# Varying an antibody Fv against the response regulator PleD

Our target was the response regulator PleD from Planctomycetia, possibly a single domain of it: MSDSTLPEGTHRILIADDNVANRELLEAYLAEIDCEIETSVDGQDTLDKIASFEPDVVLLDVMMPKLSGFEVCKQIKDNPDTSHVMVFVDVSNAFAMP

Our starting binder had a heavy chain (HC) and a light chain (LC), each numbered sequentially: VH: EVQLVESGAEVKKPGSSVKVSCKASGGSFSLHIYSWVRQAPGQGLEWMGGIFPLINQANYAQKFQGRVTITADRSTSTVYMELSGLRSEDTAVYYCARNALTRSPNGITLWGRGTLVTVSS VL: QSVLTQPPSASGTPGQRVTISCSGSSSNIGSRDVYWYQQLPGTAPKLLIYRNNKRPSGVPDRFSGSKSGTSASLAISGLRSEDEADYYCATQLDNPTPSVFGGGTKLTVL

Every structure and binding effect here was predicted by computation, not measured.

## 1. Tryptophan in place of HC Leu54

The sequence containing tryptophan in place of HC Leu54 was predicted to bind far more loosely than the starting sequence, which remained the parent. This CDR-H2 leucine had rested against Leu30 on a target helix. With tryptophan, the binder could not be placed reliably, perhaps because the large ring did not fit there.

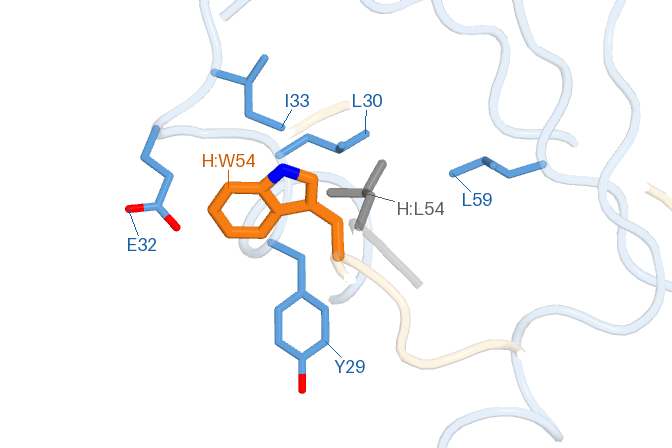
HC Leu54 (old side chain, gray) and its replacement tryptophan (new, orange), with target Tyr29, Leu30, Glu32, Ile33 and Leu59 (blue). Each close-up shows one of several predicted models, with close polar atoms joined by dashes; some don't hold up in repeat predictions, and the text doesn't count them.

## 2. Glutamine in place of HC Pro105

Introducing glutamine in place of HC Pro105, in CDR-H3, left predicted affinity about unchanged. Glutamine lay against target Leu6 just as proline had. New contacts elsewhere, including LC Asn95 with target Met86 and Val87, brought no evident advantage, and the parent sequence stayed.

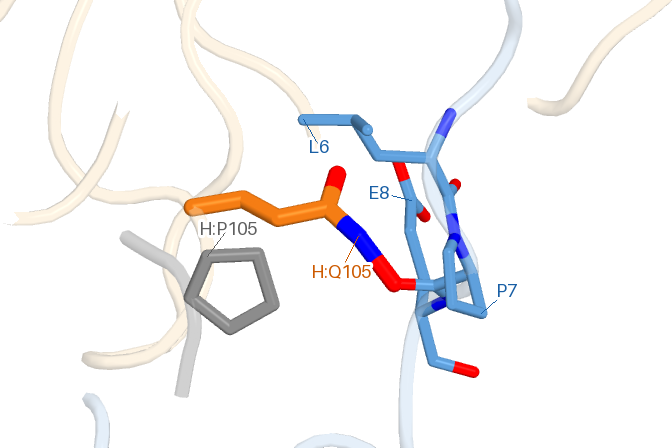
Glutamine in place of HC Pro105, with target Leu6, Pro7 and Glu8.

## 3. Glycine in place of LC Pro96

What glycine in place of LC Pro96 produced was essentially unaltered modelled binding, and it was not kept. This CDR-L3 position lost its packing against target Met86 and Phe88. But the binder shifted, and LC Asp94 reached target Cys73 and Lys77, which may have compensated.

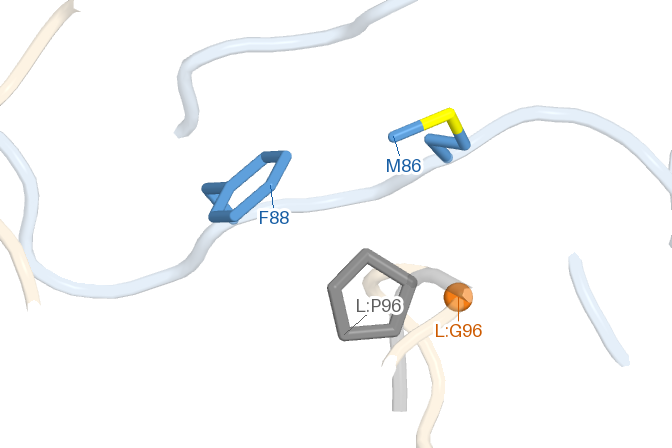
Glycine in place of LC Pro96, with target Met86 and Phe88.

## 4. Leucine in place of HC Pro105

Leucine in place of HC Pro105 seemed to help predicted binding, and this variant became the parent sequence. Where proline had met only target Leu6, leucine also reached Glu8. The binder shifted, bringing HC Ala100 and HC Thr102 to that glutamate too. A longer nonpolar side chain plausibly seated the loop better.

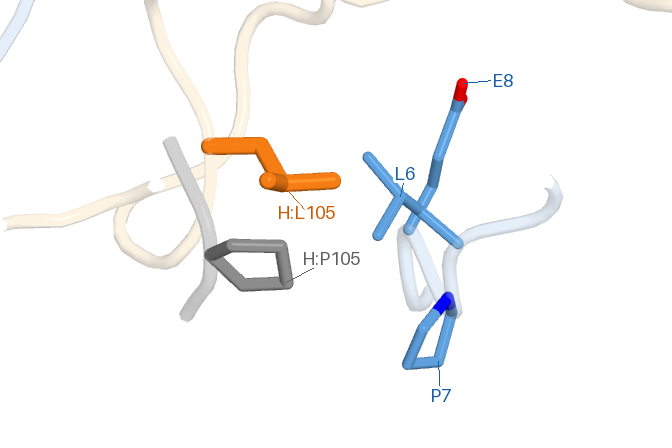
Leucine in place of HC Pro105, with target Leu6, Pro7 and Glu8.

## 5. Asparagine in place of HC Leu31

The variant with asparagine in place of HC Leu31 was expected to bind far less avidly than the parent sequence, and was dropped. The CDR-H1 leucine had nestled against target His11 and Ile33, its backbone hydrogen-bonded to the histidine. Asparagine yielded no trustworthy complex; a polar amide was probably a poor substitute for that hydrophobic packing.

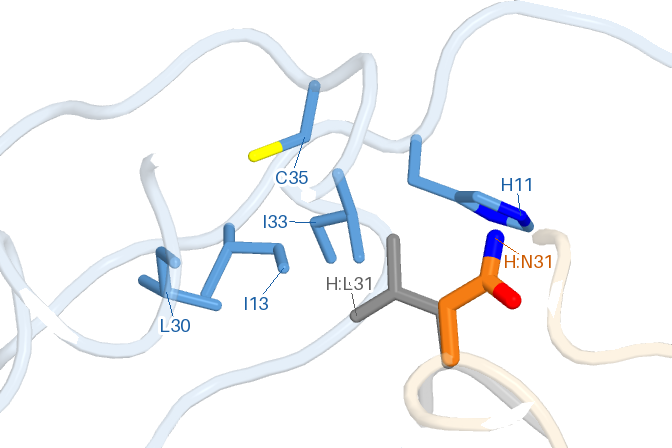
Asparagine in place of HC Leu31, with target His11, Ile13, Leu30, Ile33 and Cys35.

## 6. Methionine in place of HC Leu101

The sequence containing methionine in place of HC Leu101 bound more tightly in the prediction and became the parent sequence. In CDR-H3, leucine had touched target Val57 and Met86. Methionine touched Met86 and Phe88, and its backbone hydrogen-bonded to target Glu8 and His11. Its long, flexible, nonpolar side chain may have followed this hydrophobic strand better.

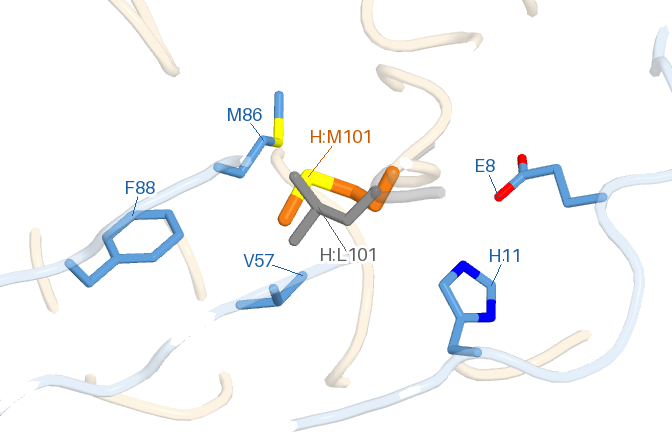
Methionine in place of HC Leu101, with target Glu8, His11, Val57, Met86 and Phe88.

## 7. Glutamine in place of HC Ala100

Introducing glutamine in place of HC Ala100 decreased computed affinity, so alanine stayed. That small CDR-H3 residue had sat against target Glu8, whereas glutamine only grazed Pro7 and Glu8. HC His32 also lost its hydrogen bond to the glutamate. We might infer that the extra length disturbed a close fit.

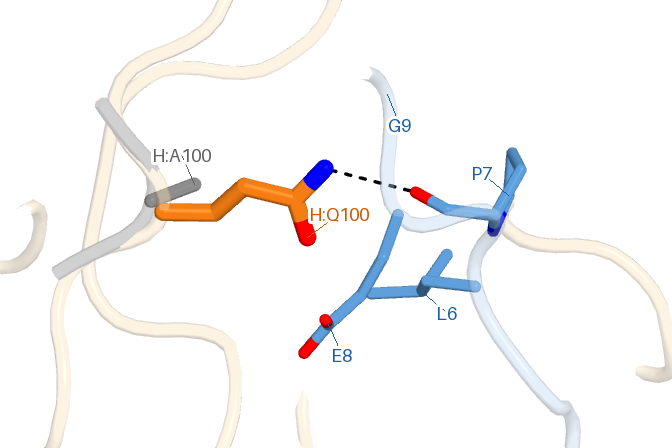
Glutamine in place of HC Ala100, with target Leu6, Pro7, Glu8 and Gly9.

## 8. Phenylalanine in place of HC Gln57

What phenylalanine in place of HC Gln57 produced was weaker predicted binding, and it was set aside. The CDR-H2 glutamine had merely brushed target Phe88, Val89 and Asp90, while the new ring settled against Phe88. Although HC Leu110 lost touch with target Ser4, the contacts did not clearly explain the decline.

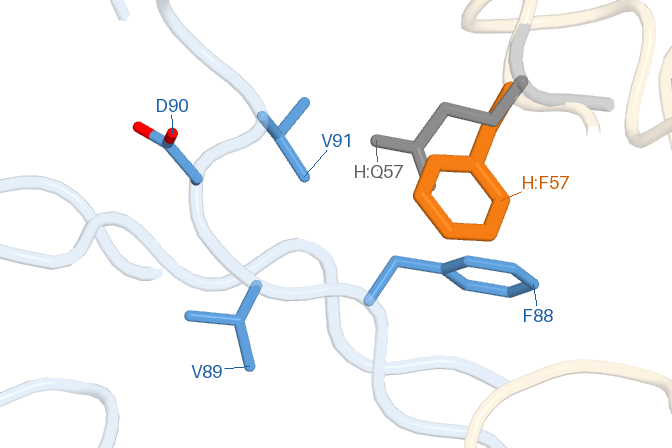
Phenylalanine in place of HC Gln57, with target Phe88, Val89, Asp90 and Val91.

## 9. Asparagine in place of HC Thr102

Asparagine in place of HC Thr102 seemed to hurt modelled binding and was not retained. The CDR-H3 threonine had leaned on target Glu8 and Asp56; asparagine scarcely reached Asp56. The binder moved, and CDR-H2 lost contacts with target Val91 and Phe95. A short, neutral amide apparently held this acidic patch poorly.

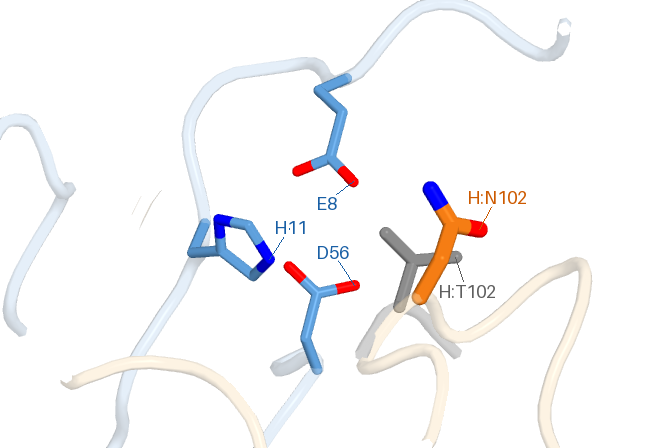
Asparagine in place of HC Thr102, with target Glu8, His11 and Asp56.

## 10. Threonine in place of HC Met101

The variant with threonine in place of HC Met101 was predicted to bind less avidly than the parent sequence, so methionine remained. Threonine hydrogen-bonded to target His11 and still touched Met86, but lost Phe88 and the backbone bond to Glu8. That again suggested a need for nonpolar reach.

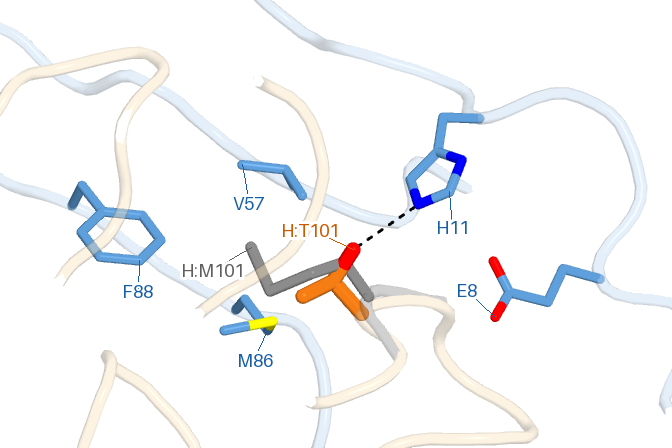
Threonine in place of HC Met101, with target Glu8, His11, Val57, Met86 and Phe88.

## 11. Tyrosine in place of HC Thr109

The sequence containing tyrosine in place of HC Thr109 was computed to bind much more loosely, and was discarded. Threonine had only skimmed target Ser4 and Leu6, and tyrosine skimmed Leu6. Notice, though, that HC Ala100, HC Thr102 and HC Leu110 all lost contacts, so the added bulk may have distorted CDR-H3.

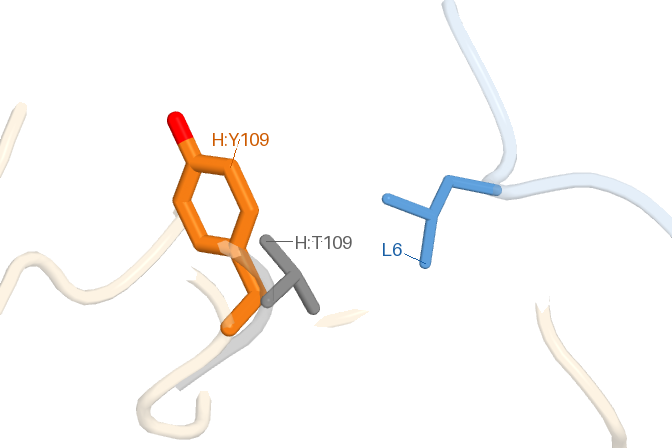
Tyrosine in place of HC Thr109, with target Leu6.

## 12. Phenylalanine in place of HC Leu105

Introducing phenylalanine in place of HC Leu105 left expected affinity much the same, and leucine stayed. The ring traded target Leu6 for Pro7 and Glu8. LC Ser57 gained a backbone hydrogen bond with target Thr5, while HC His32, HC Arg98 and HC Ala100 lost interactions with target Glu8. Gains and losses presumably cancelled.

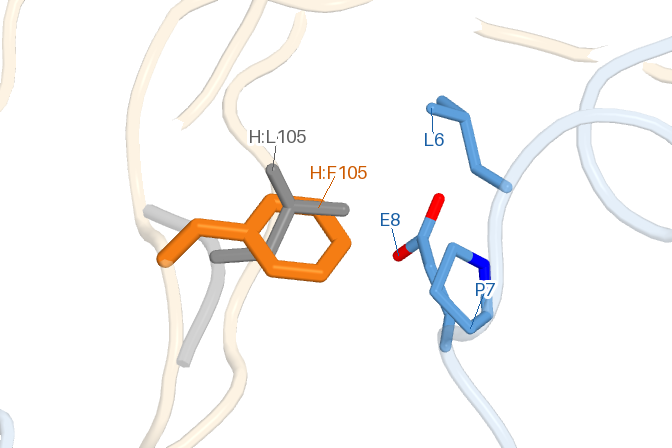
Phenylalanine in place of HC Leu105, with target Leu6, Pro7 and Glu8.

## 13. Methionine in place of HC Thr109

What methionine in place of HC Thr109 produced was far weaker predicted binding, so threonine was kept. Methionine made fuller contact with target Leu6, yet HC His32 and HC Ala100 lost interactions with target Glu8, and HC Leu54 with target Phe95. Like tyrosine, this larger residue seemed to unsettle contacts elsewhere.

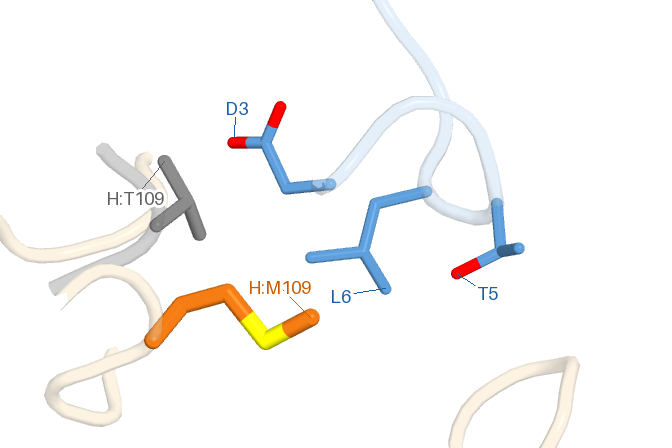
Methionine in place of HC Thr109, with target Asp3, Thr5 and Leu6.

## 14. Leucine in place of HC Arg103

Leucine in place of HC Arg103 seemed to hurt computed binding severely and was rejected. This CDR-H3 arginine had stretched along target Glu54, Pro55 and Asp56, forming a salt bridge with Glu54 and bonding through its backbone to Asp56. Leucine gave no dependable binding arrangement, plausibly because it could not complement those negative charges.

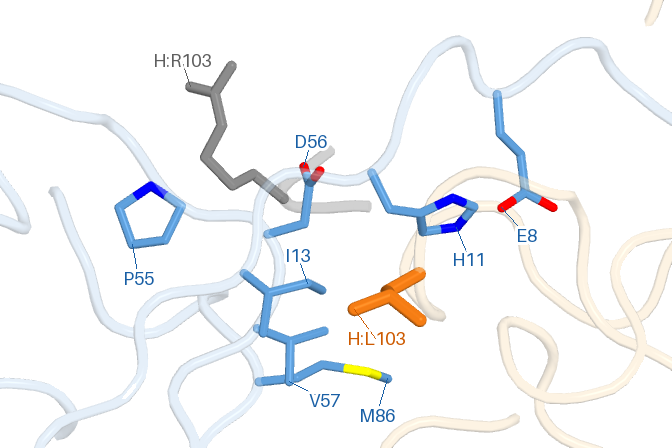
Leucine in place of HC Arg103, overlaid on the parent's pose, with target residues including Pro55, Asp56 and Val57.

## 15. Histidine in place of HC Arg98

The variant with histidine in place of HC Arg98 was expected to bind less avidly than the parent sequence, and went no further. Arginine, at the base of CDR-H3, had formed a salt bridge with target Glu8; the shorter, mostly neutral histidine made no lasting contact. Variant 12 had tolerated losing that bridge, so the accompanying loss of CDR-H2 packing against target Phe95 may also have mattered.

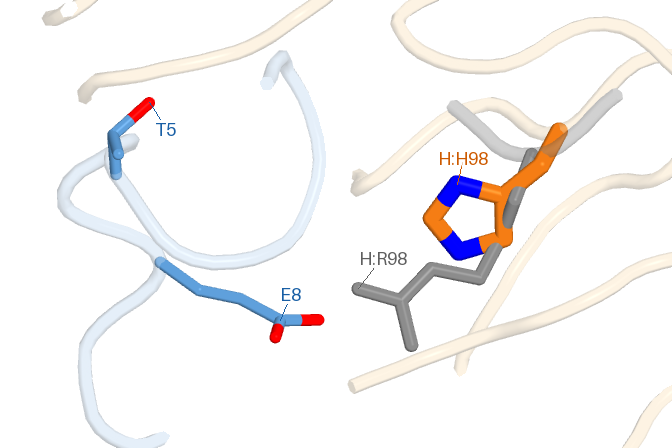
Histidine in place of HC Arg98, with target Thr5 and Glu8.

## 16. Lysine in place of HC Thr102

The sequence containing lysine in place of HC Thr102 was predicted to bind more tightly and became the parent sequence. Threonine had simply rested against target Glu8 and Asp56. Lysine formed a salt bridge with Asp56, lay along target His11 and hydrogen-bonded to the backbone of target Thr10. Its length and charge seemed to suit this patch, even though HC Arg98 lost its own salt bridge.

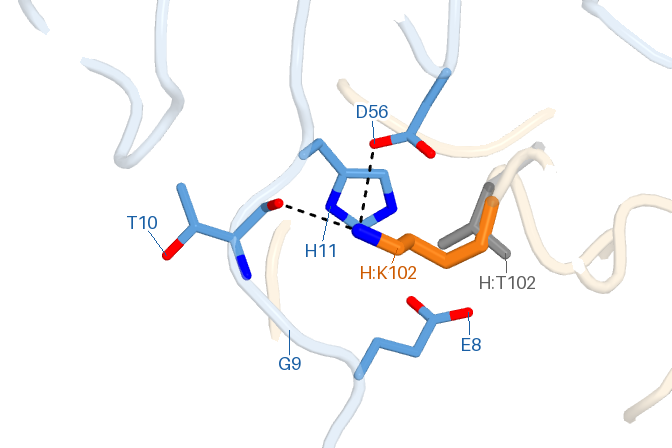
Lysine in place of HC Thr102, with target Glu8, Gly9, Thr10, His11 and Asp56.

## 17. Phenylalanine in place of LC Thr97

Introducing phenylalanine in place of LC Thr97 left modelled affinity about unchanged, and it was not adopted. Neither residue at this CDR-L3 position engaged the target consistently, which probably explained the indifference.

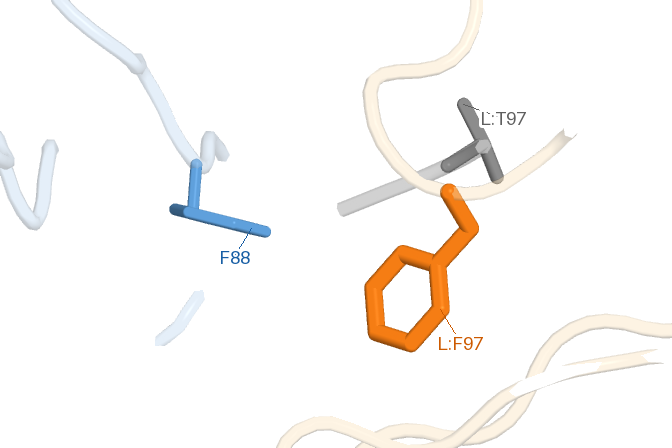
Phenylalanine in place of LC Thr97, with target Phe88.

## What the predictions favored

The best design carried three HC changes: methionine in place of Leu101, lysine in place of Thr102 and leucine in place of Pro105. It was predicted to bind far better than the start, with a confidently modelled interface.

Here was its sequence: VH: EVQLVESGAEVKKPGSSVKVSCKASGGSFSLHIYSWVRQAPGQGLEWMGGIFPLINQANYAQKFQGRVTITADRSTSTVYMELSGLRSEDTAVYYCARNAMKRSLNGITLWGRGTLVTVSS VL: QSVLTQPPSASGTPGQRVTISCSGSSSNIGSRDVYWYQQLPGTAPKLLIYRNNKRPSGVPDRFSGSKSGTSASLAISGLRSEDEADYYCATQLDNPTPSVFGGGTKLTVL

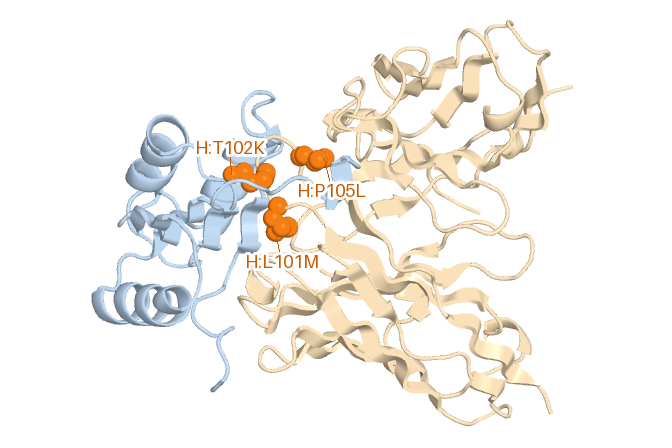
The final complex, with the target pale blue, the binder pale orange and the changed side chains as orange spheres.

So what did this target want? First, the predictions favored nonpolar side chains over its hydrophobic surface. HC Leu31 and HC Leu54 met target Ile33 and Leu30, respectively. HC Ile33, HC Phe52, HC Ile55 and the more dispensable LC Pro96 gathered around target Phe88, while flexible HC Met101 spanned target Met86 and Phe88.

Second, they favored long, positively charged residues, HC Lys102 and HC Arg103, beside target Asp56. Leucine, or about equally phenylalanine, suited HC position 105, although that position was not among the final contacts.

Finally, the predictions argued against greater bulk at HC positions 54, 57, 100 and 109, against short polar replacements at HC positions 31, 101 and 102, and against giving up HC Arg98 or HC Arg103. An extra contact alone was no guarantee of tighter predicted binding.